The binder covers a mostly helical surface of a DNA-binding protein from Sphingomonadales, where a nonpolar patch of leucine, isoleucine and alanine is bordered by histidines, a glutamine and charged side chains. It is a 72-residue minibinder that lays two helices against this patch.

Target sequence: MTASFTAEELCEHFAHCVQILGGTTAASRRLGIDERAIRRFISGERPVGPGLLKDAAKALRVLAEEATAAEARITAAGLG

Starting binder sequence: MKSISDVMKTAASVIELLFFVDPDESEEELVKQGRALARVLVIQYGFDPNDPEIRRAIEEILSRALRRKRAQ

All structures and effects here are computed, not measured, and come from comparing predicted interfaces. Each step makes one or two swaps in the parent sequence, meaning the best binder design so far.

## Step 1: Positions 17 and 41

Leucine 17 goes to tyrosine, and leucine 41 to phenylalanine. Leu17, in the binder's first helix, touches target His13 and Cys17; Leu41, in the second, touches target Ile20.

The modelled interaction gets much weaker, and both swaps are dropped. Tyr17 meets target Phe5, His13 and Leu53, while Phe41 stays on Ile20. A poorly accommodated hydroxyl or crowding at position 41 could be responsible.

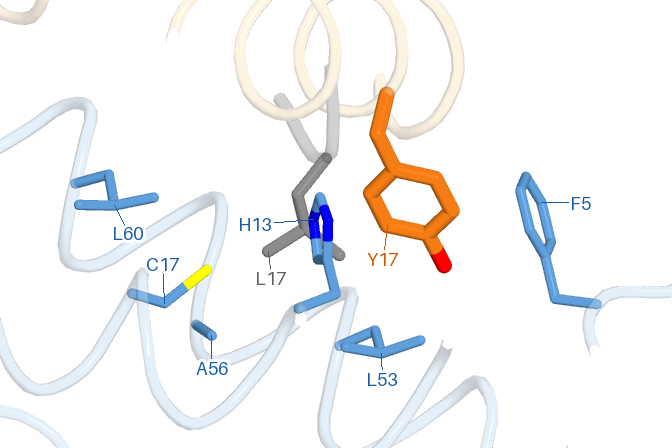
Leucine 17 to tyrosine, with the old side chain gray, the new one orange, and target residues including Phe5, His13 and Leu53 blue. In every panel, a dashed line is a polar contact in that particular model; the text follows the consensus of the predictions, so the two can differ.

## Step 2: Position 10

Threonine 10, which rests on target His16 from the first helix, changes to arginine.

This is expected to hurt badly, so threonine stays. Arg10 keeps the His16 contact and adds a hydrogen bond to target Gln19, so the contacts do not explain the loss.

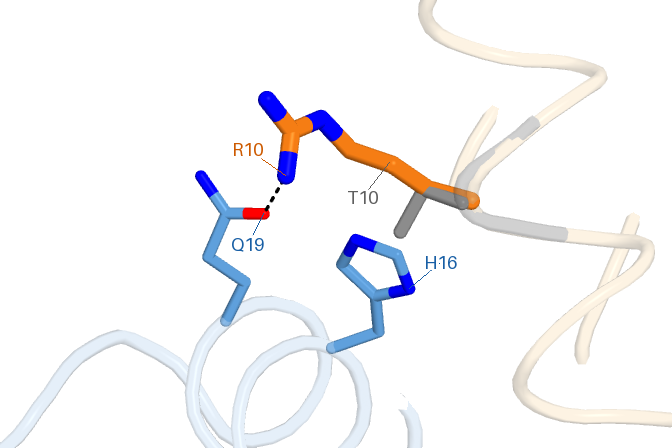
Threonine 10 to arginine, beside target His16 and Gln19.

## Step 3: Positions 41 and 45

The second helix takes two swaps, leucine 41 to glutamine and tyrosine 45 to phenylalanine. Leu41 lies against target Ile20, and Tyr45 hydrogen-bonds to target Gln19.

The result is expected to be a stronger binder and becomes the parent sequence. Gln41 still touches Ile20, while Phe45 has no consistent partner. A polar amide may suit this edge of the patch, but neither swap can be credited alone.

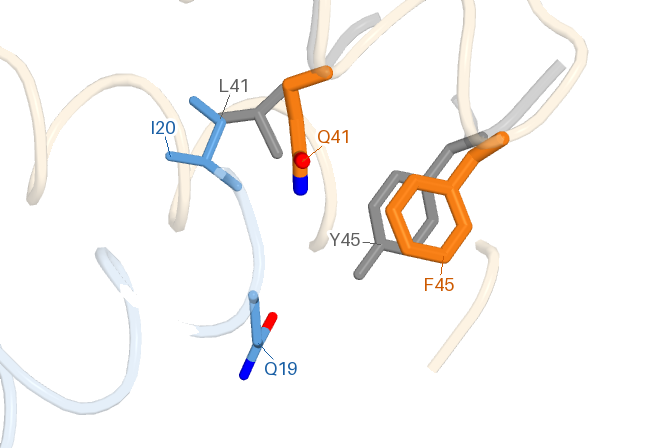
Leucine 41 to glutamine and tyrosine 45 to phenylalanine, near target Gln19 and Ile20.

## Step 4: Position 37

Leucine 37 changes to phenylalanine. From the second helix, the leucine nestles against target Leu60, Leu63 and Ala64.

The modelled interaction weakens sharply, and the swap is discarded. The variant cannot be placed reliably on the target; perhaps the rigid ring does not fit the space that leucine fills.

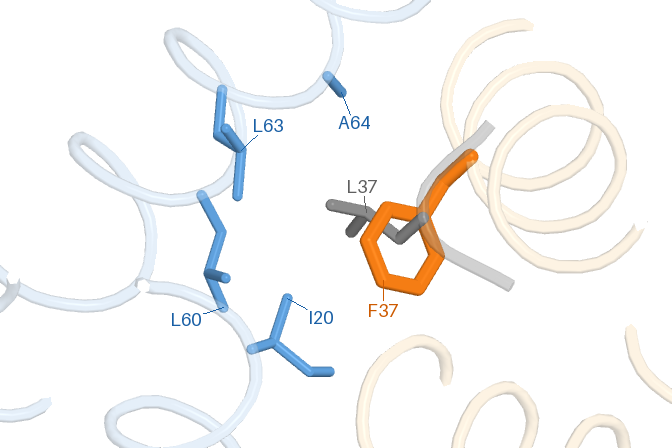
Leucine 37 to phenylalanine, with target Leu60, Leu63 and Ala64.

## Step 5: Position 13

Serine 13, in the first helix, goes to asparagine. The serine hydrogen-bonds to target His13 and His16, and its backbone also bonds to His13.

A weaker binder is expected, so serine remains. Asn13 touches both histidines but loses the backbone bond and the bond to His16. A short hydroxyl probably matches their spacing better than an amide.

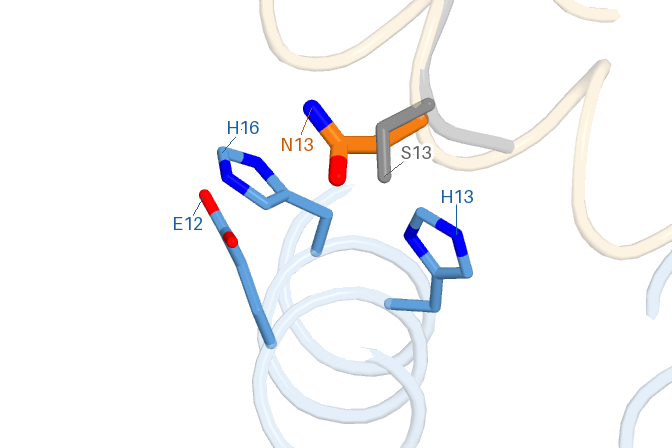
Serine 13 to asparagine, with target Glu12, His13 and His16.

## Step 6: Position 17

Leucine 17 changes to phenylalanine. In the current parent sequence, the leucine touches target His13 and Leu53.

The modelled interaction gets stronger, and Phe17 is carried forward with Gln41 and Phe45. The ring keeps leucine's partners and adds target Cys17, Ala56, Ala57 and Leu60, apparently filling a nonpolar hollow more completely. Tyrosine's hydroxyl may have been unwelcome here in step 1, though the accompanying swap leaves that open.

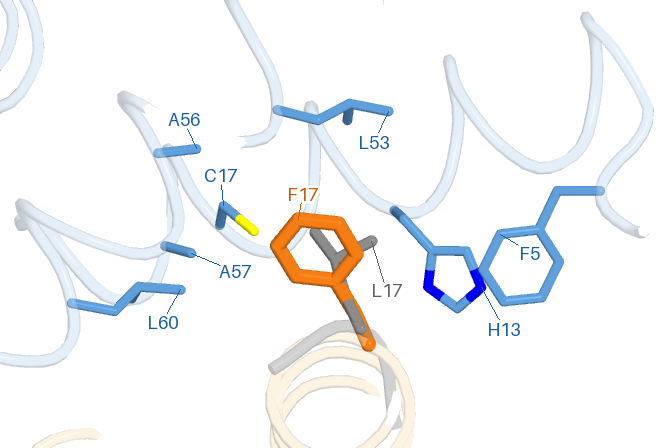
Leucine 17 to phenylalanine, among target His13, Cys17, Leu53, Ala56, Ala57 and Leu60.

## Step 7: Position 10

The swap of threonine 10 to arginine returns in the new parent sequence, where Thr10 touches target His16 and Gln19 and hydrogen-bonds to the latter.

Again a far weaker binder is expected, and threonine is retained. Arg10 keeps those contacts, but binder Gln41, Gln44 and Phe45 lose the contacts with Gln19 that they make in this parent. The long, charged side chain may fit this edge poorly.

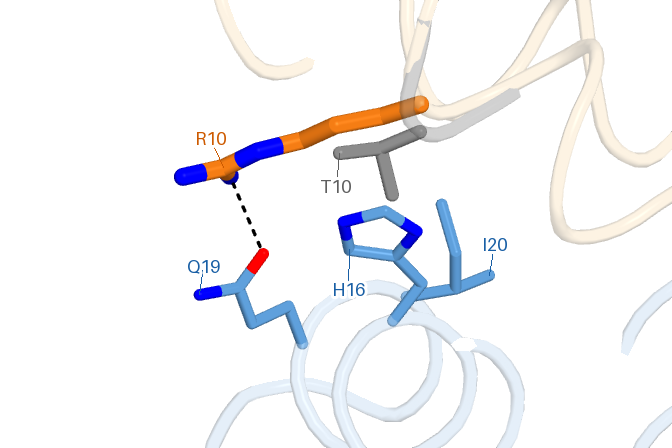
Threonine 10 to arginine, near target His16, Gln19 and Ile20.

## Step 8: Position 40

Valine 40 goes to isoleucine. This second-helix valine only grazes target Ile20, Leu63 and Ala67.

The extra carbon is expected to hurt greatly, and the parent sequence stands. Ile40 sits more firmly against Leu63 and Ala67, while binder Phe17 loses target Ala57. The added bulk may prop the surfaces apart.

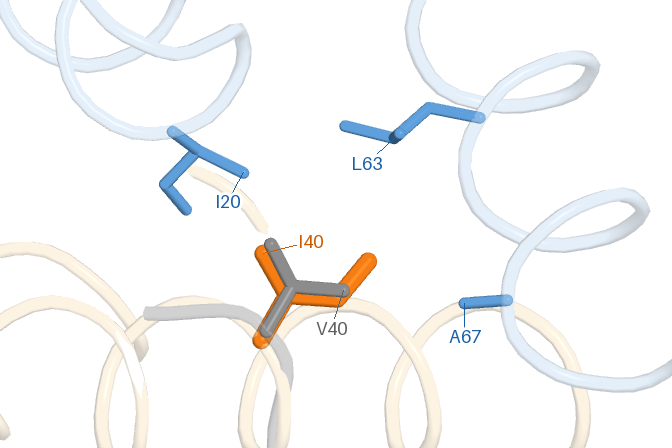
Valine 40 to isoleucine, facing target Ile20, Leu63 and Ala67.

## Step 9: Positions 10 and 18

This step pairs threonine 10 to arginine with leucine 18 to tyrosine. Thr10 engages target His16 and Gln19; Leu18, farther along the first helix, touches target Ala57.

The modelled interaction gets far weaker, and neither swap is kept. Arg10 loses Gln19, while Tyr18 spreads across target Ala57, Leu60 and Arg61. Arginine's earlier results alone make it the likelier cause.

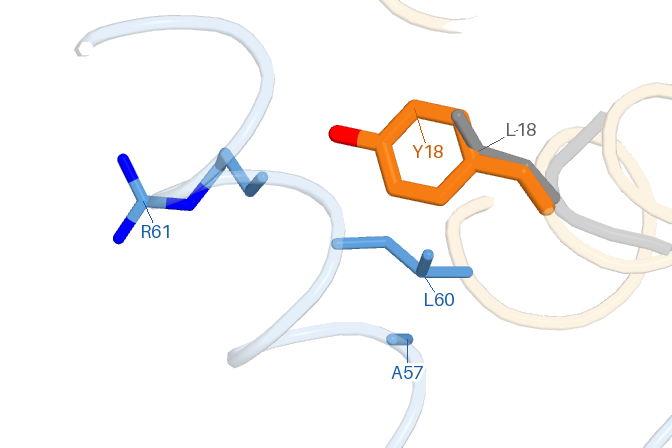
Leucine 18 to tyrosine, with target Ala57, Leu60 and Arg61.

## Step 10: Position 37

Leucine 37, seated against target Leu60, Leu63 and Ala64, changes to alanine.

This variant is expected to be a much weaker binder and is set aside. No trustworthy bound arrangement emerges. Alanine's lone methyl group presumably leaves a gap in the nonpolar center of the interface.

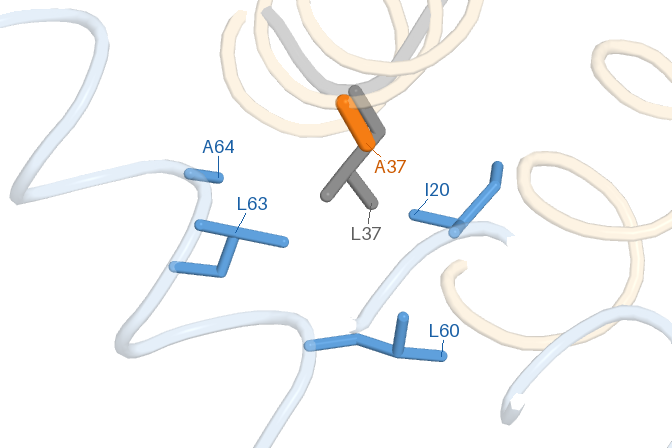
Leucine 37 to alanine, laid onto the parent's pose, with target Leu60, Leu63 and Ala64.

## Step 11: Position 13

Serine 13, the hydrogen-bonding partner of target His13 and His16, goes to glutamine.

The swap is expected to hurt and is not adopted. Gln13 bonds only to His16, and binder Val14 loses target Cys17 and Leu60. Like asparagine, glutamine seems too large to reproduce serine's close fit.

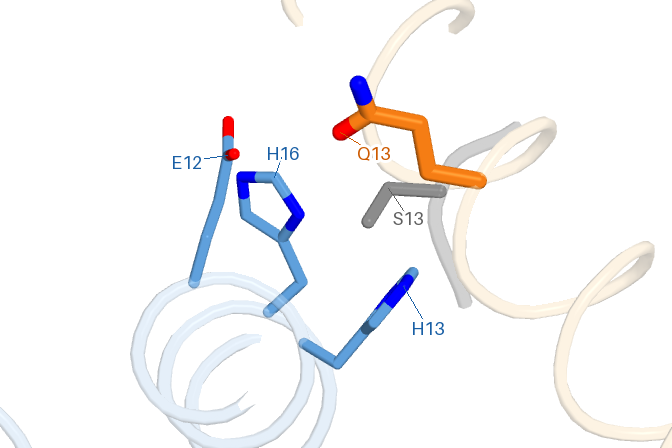
Serine 13 to glutamine, beside target Glu12, His13 and His16.

## Step 12: Positions 18 and 45

Leucine 18 changes to glutamine, and phenylalanine 45 to histidine. The old residues touch target Ala57 and Gln19, respectively.

The modelled interaction is essentially unchanged, so the parent sequence stays. Gln18 hydrogen-bonds to the backbone of Ala57 and reaches target Leu60, and His45 remains on Gln19. Binder Thr10 loses Gln19, however, so gains and losses may cancel.

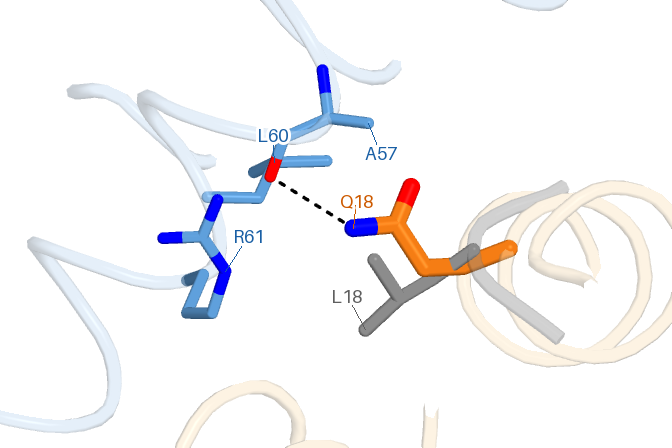
Leucine 18 to glutamine, near target Ala57, Leu60 and Arg61.

## Step 13: Position 33

Glutamine 33, which lies against target Arg61 and Ala64 from the second helix, goes to valine.

Predicted binding stays about level, and glutamine is kept. Val33 touches the same residues, and binder Glu25 gains a salt bridge to Arg61. The amide at position 33 appears dispensable.

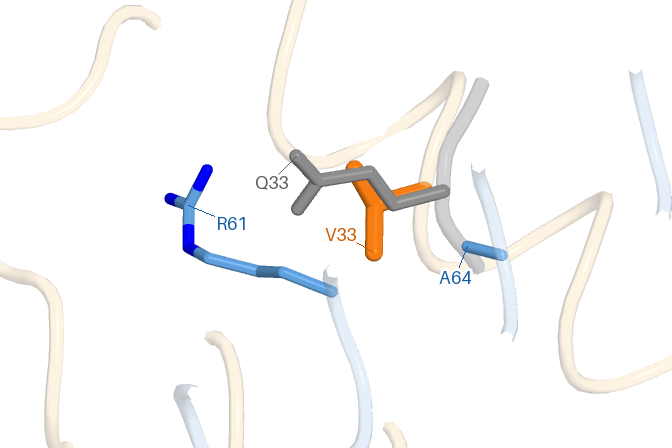
Glutamine 33 to valine, with target Arg61 and Ala64.

## Step 14: Positions 18 and 40

Leucine 18 to tyrosine is combined with valine 40 to isoleucine. Leu18 contacts target Ala57, and Val40 skims target Ile20, Leu63 and Ala67.

The pair is expected to give a weaker binder and is dropped. Tyr18 adds target Leu60 and Arg61, and Ile40 presses on Leu63 and Ala67. The loss is smaller than with Ile40 alone, suggesting that tyrosine partly compensates.

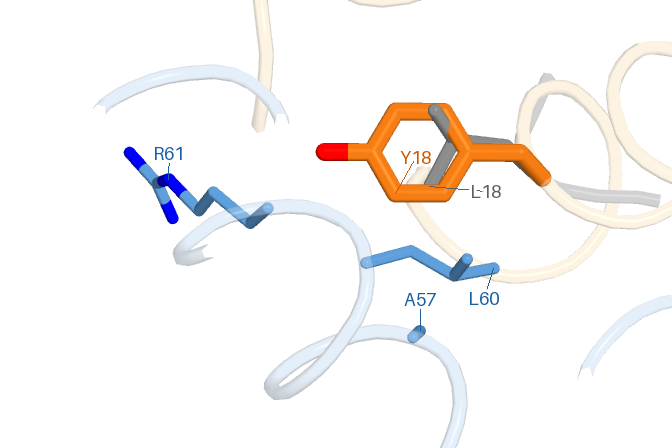
Leucine 18 to tyrosine, beside target Ala57, Leu60 and Arg61.

## Step 15: Position 44

Glutamine 44 changes to glycine. Late in the second helix, the glutamine hydrogen-bonds to the backbone of target Gln19.

The modelled interaction gets weaker, so Gln44 stays. Glycine makes no lasting contact with the target. The missing bond is a likely cause, and glycine's flexibility may also loosen the helix.

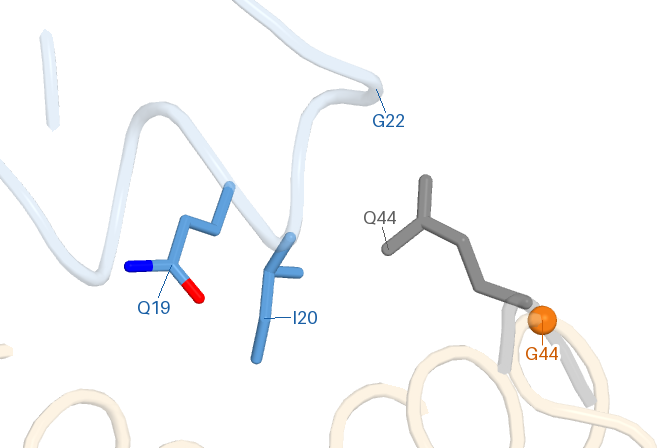
Glutamine 44 to glycine, near target Gln19, Ile20 and Gly22.

## Step 16: Position 37

Leucine 37, in contact with target Leu60, Leu63 and Ala64, goes to its isomer isoleucine.

This is expected to hurt severely, and leucine remains. Ile37 trades Leu63 for target Ile20, while binder Thr10 loses target Gln19. Isoleucine branches closer to the backbone, so shape seems to matter here as well as size.

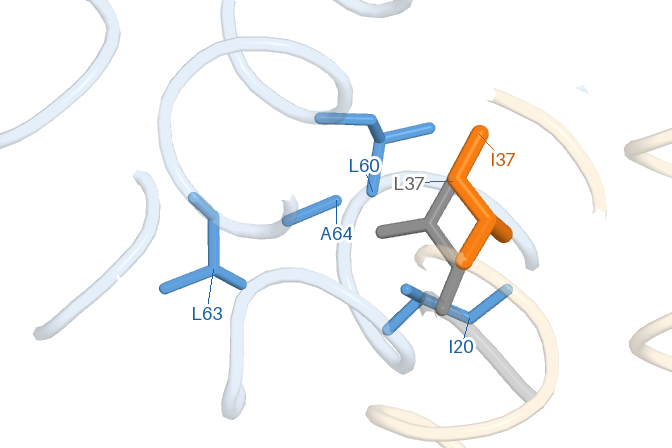
Leucine 37 to isoleucine, among target Ile20, Leu60, Leu63 and Ala64.

## Step 17: Positions 14 and 25

Valine 14 changes to glutamate, and glutamate 25 to leucine. Val14, in the first helix, sits among target His16, Cys17, Ile20 and Leu60; Glu25 lies in a loop without a regular target partner.

A much weaker binder is expected, and both swaps are rejected. The variant has no dependable placement on the target. Burying a charge at position 14 is the likelier problem, although the swaps are not tested separately.

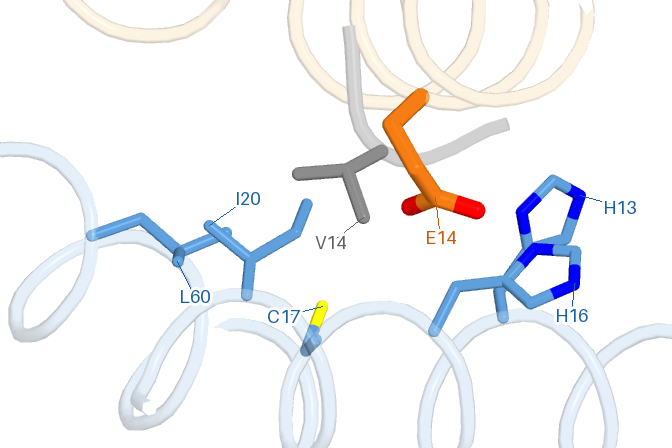
Valine 14 to glutamate, with target His16, Cys17, Ile20 and Leu60.

## Step 18: Position 41

Glutamine 41, which hydrogen-bonds to target Gln19 and touches target Ile20, goes to arginine.

The modelled interaction weakens, and glutamine is retained. Arg41 keeps both contacts, but binder Phe45 leaves Gln19, and binder Gln44 shifts its bond to the backbone of Ile20. The larger, charged group may unsettle its neighbors.

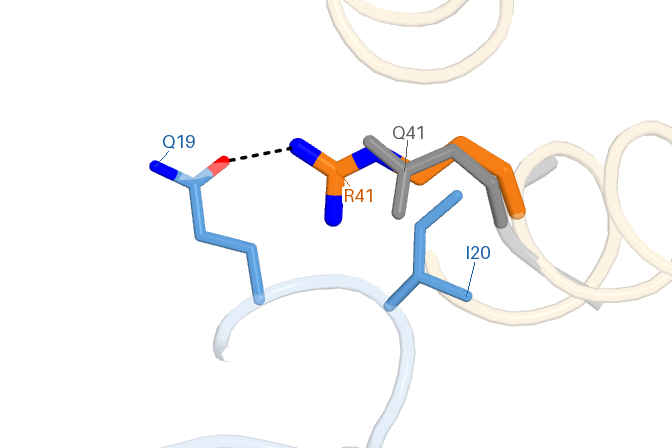
Glutamine 41 to arginine, beside target Gln19 and Ile20.

## What this target wants

The best design comes from step 6 and carries leucine 17 to phenylalanine, leucine 41 to glutamine and tyrosine 45 to phenylalanine. It is expected to be a far stronger binder than the starting design, and its interface is predicted with confidence.

Final binder sequence: MKSISDVMKTAASVIEFLFFVDPDESEEELVKQGRALARVQVIQFGFDPNDPEIRRAIEEILSRALRRKRAQ

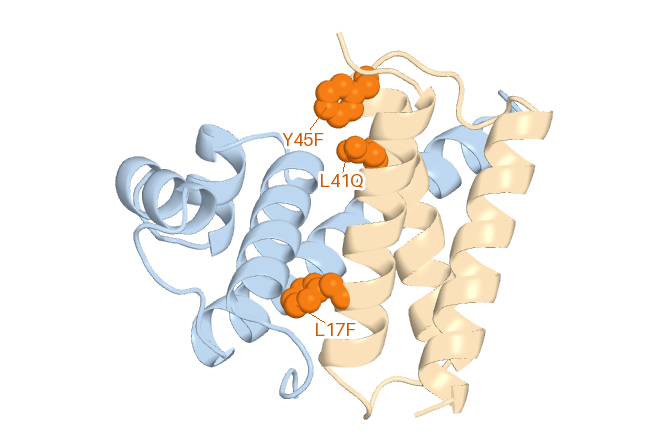
The final complex, with the target pale blue, the binder pale orange, and side chains that differ from the start as orange spheres.

The predictions favor a closely fitted nonpolar core on the binder: Phe17 between target His13, Leu53 and Leu60, Leu37 against target Leu60, Leu63 and Ala64, a compact Val40, and probably a nonpolar residue such as valine at position 14. Beside the target's histidines and Gln19, they favor neutral polar side chains, namely small Thr10 and Ser13, Gln44, and Gln41 in company with Phe45. Binder Asp22 and Arg39 form salt bridges with target Arg61 and Glu71, though their value is untested. Binder positions 18, 33 and 45 appear more tolerant.

The predictions argue against arginine at binder positions 10 and 41, amides at 13, extra bulk at 40, glycine at 44, changes to leucine's size or branching at 37, and probably a charge at 14. Added contacts alone are a poor guide, since several swaps gain them while the modelled interaction gets weaker.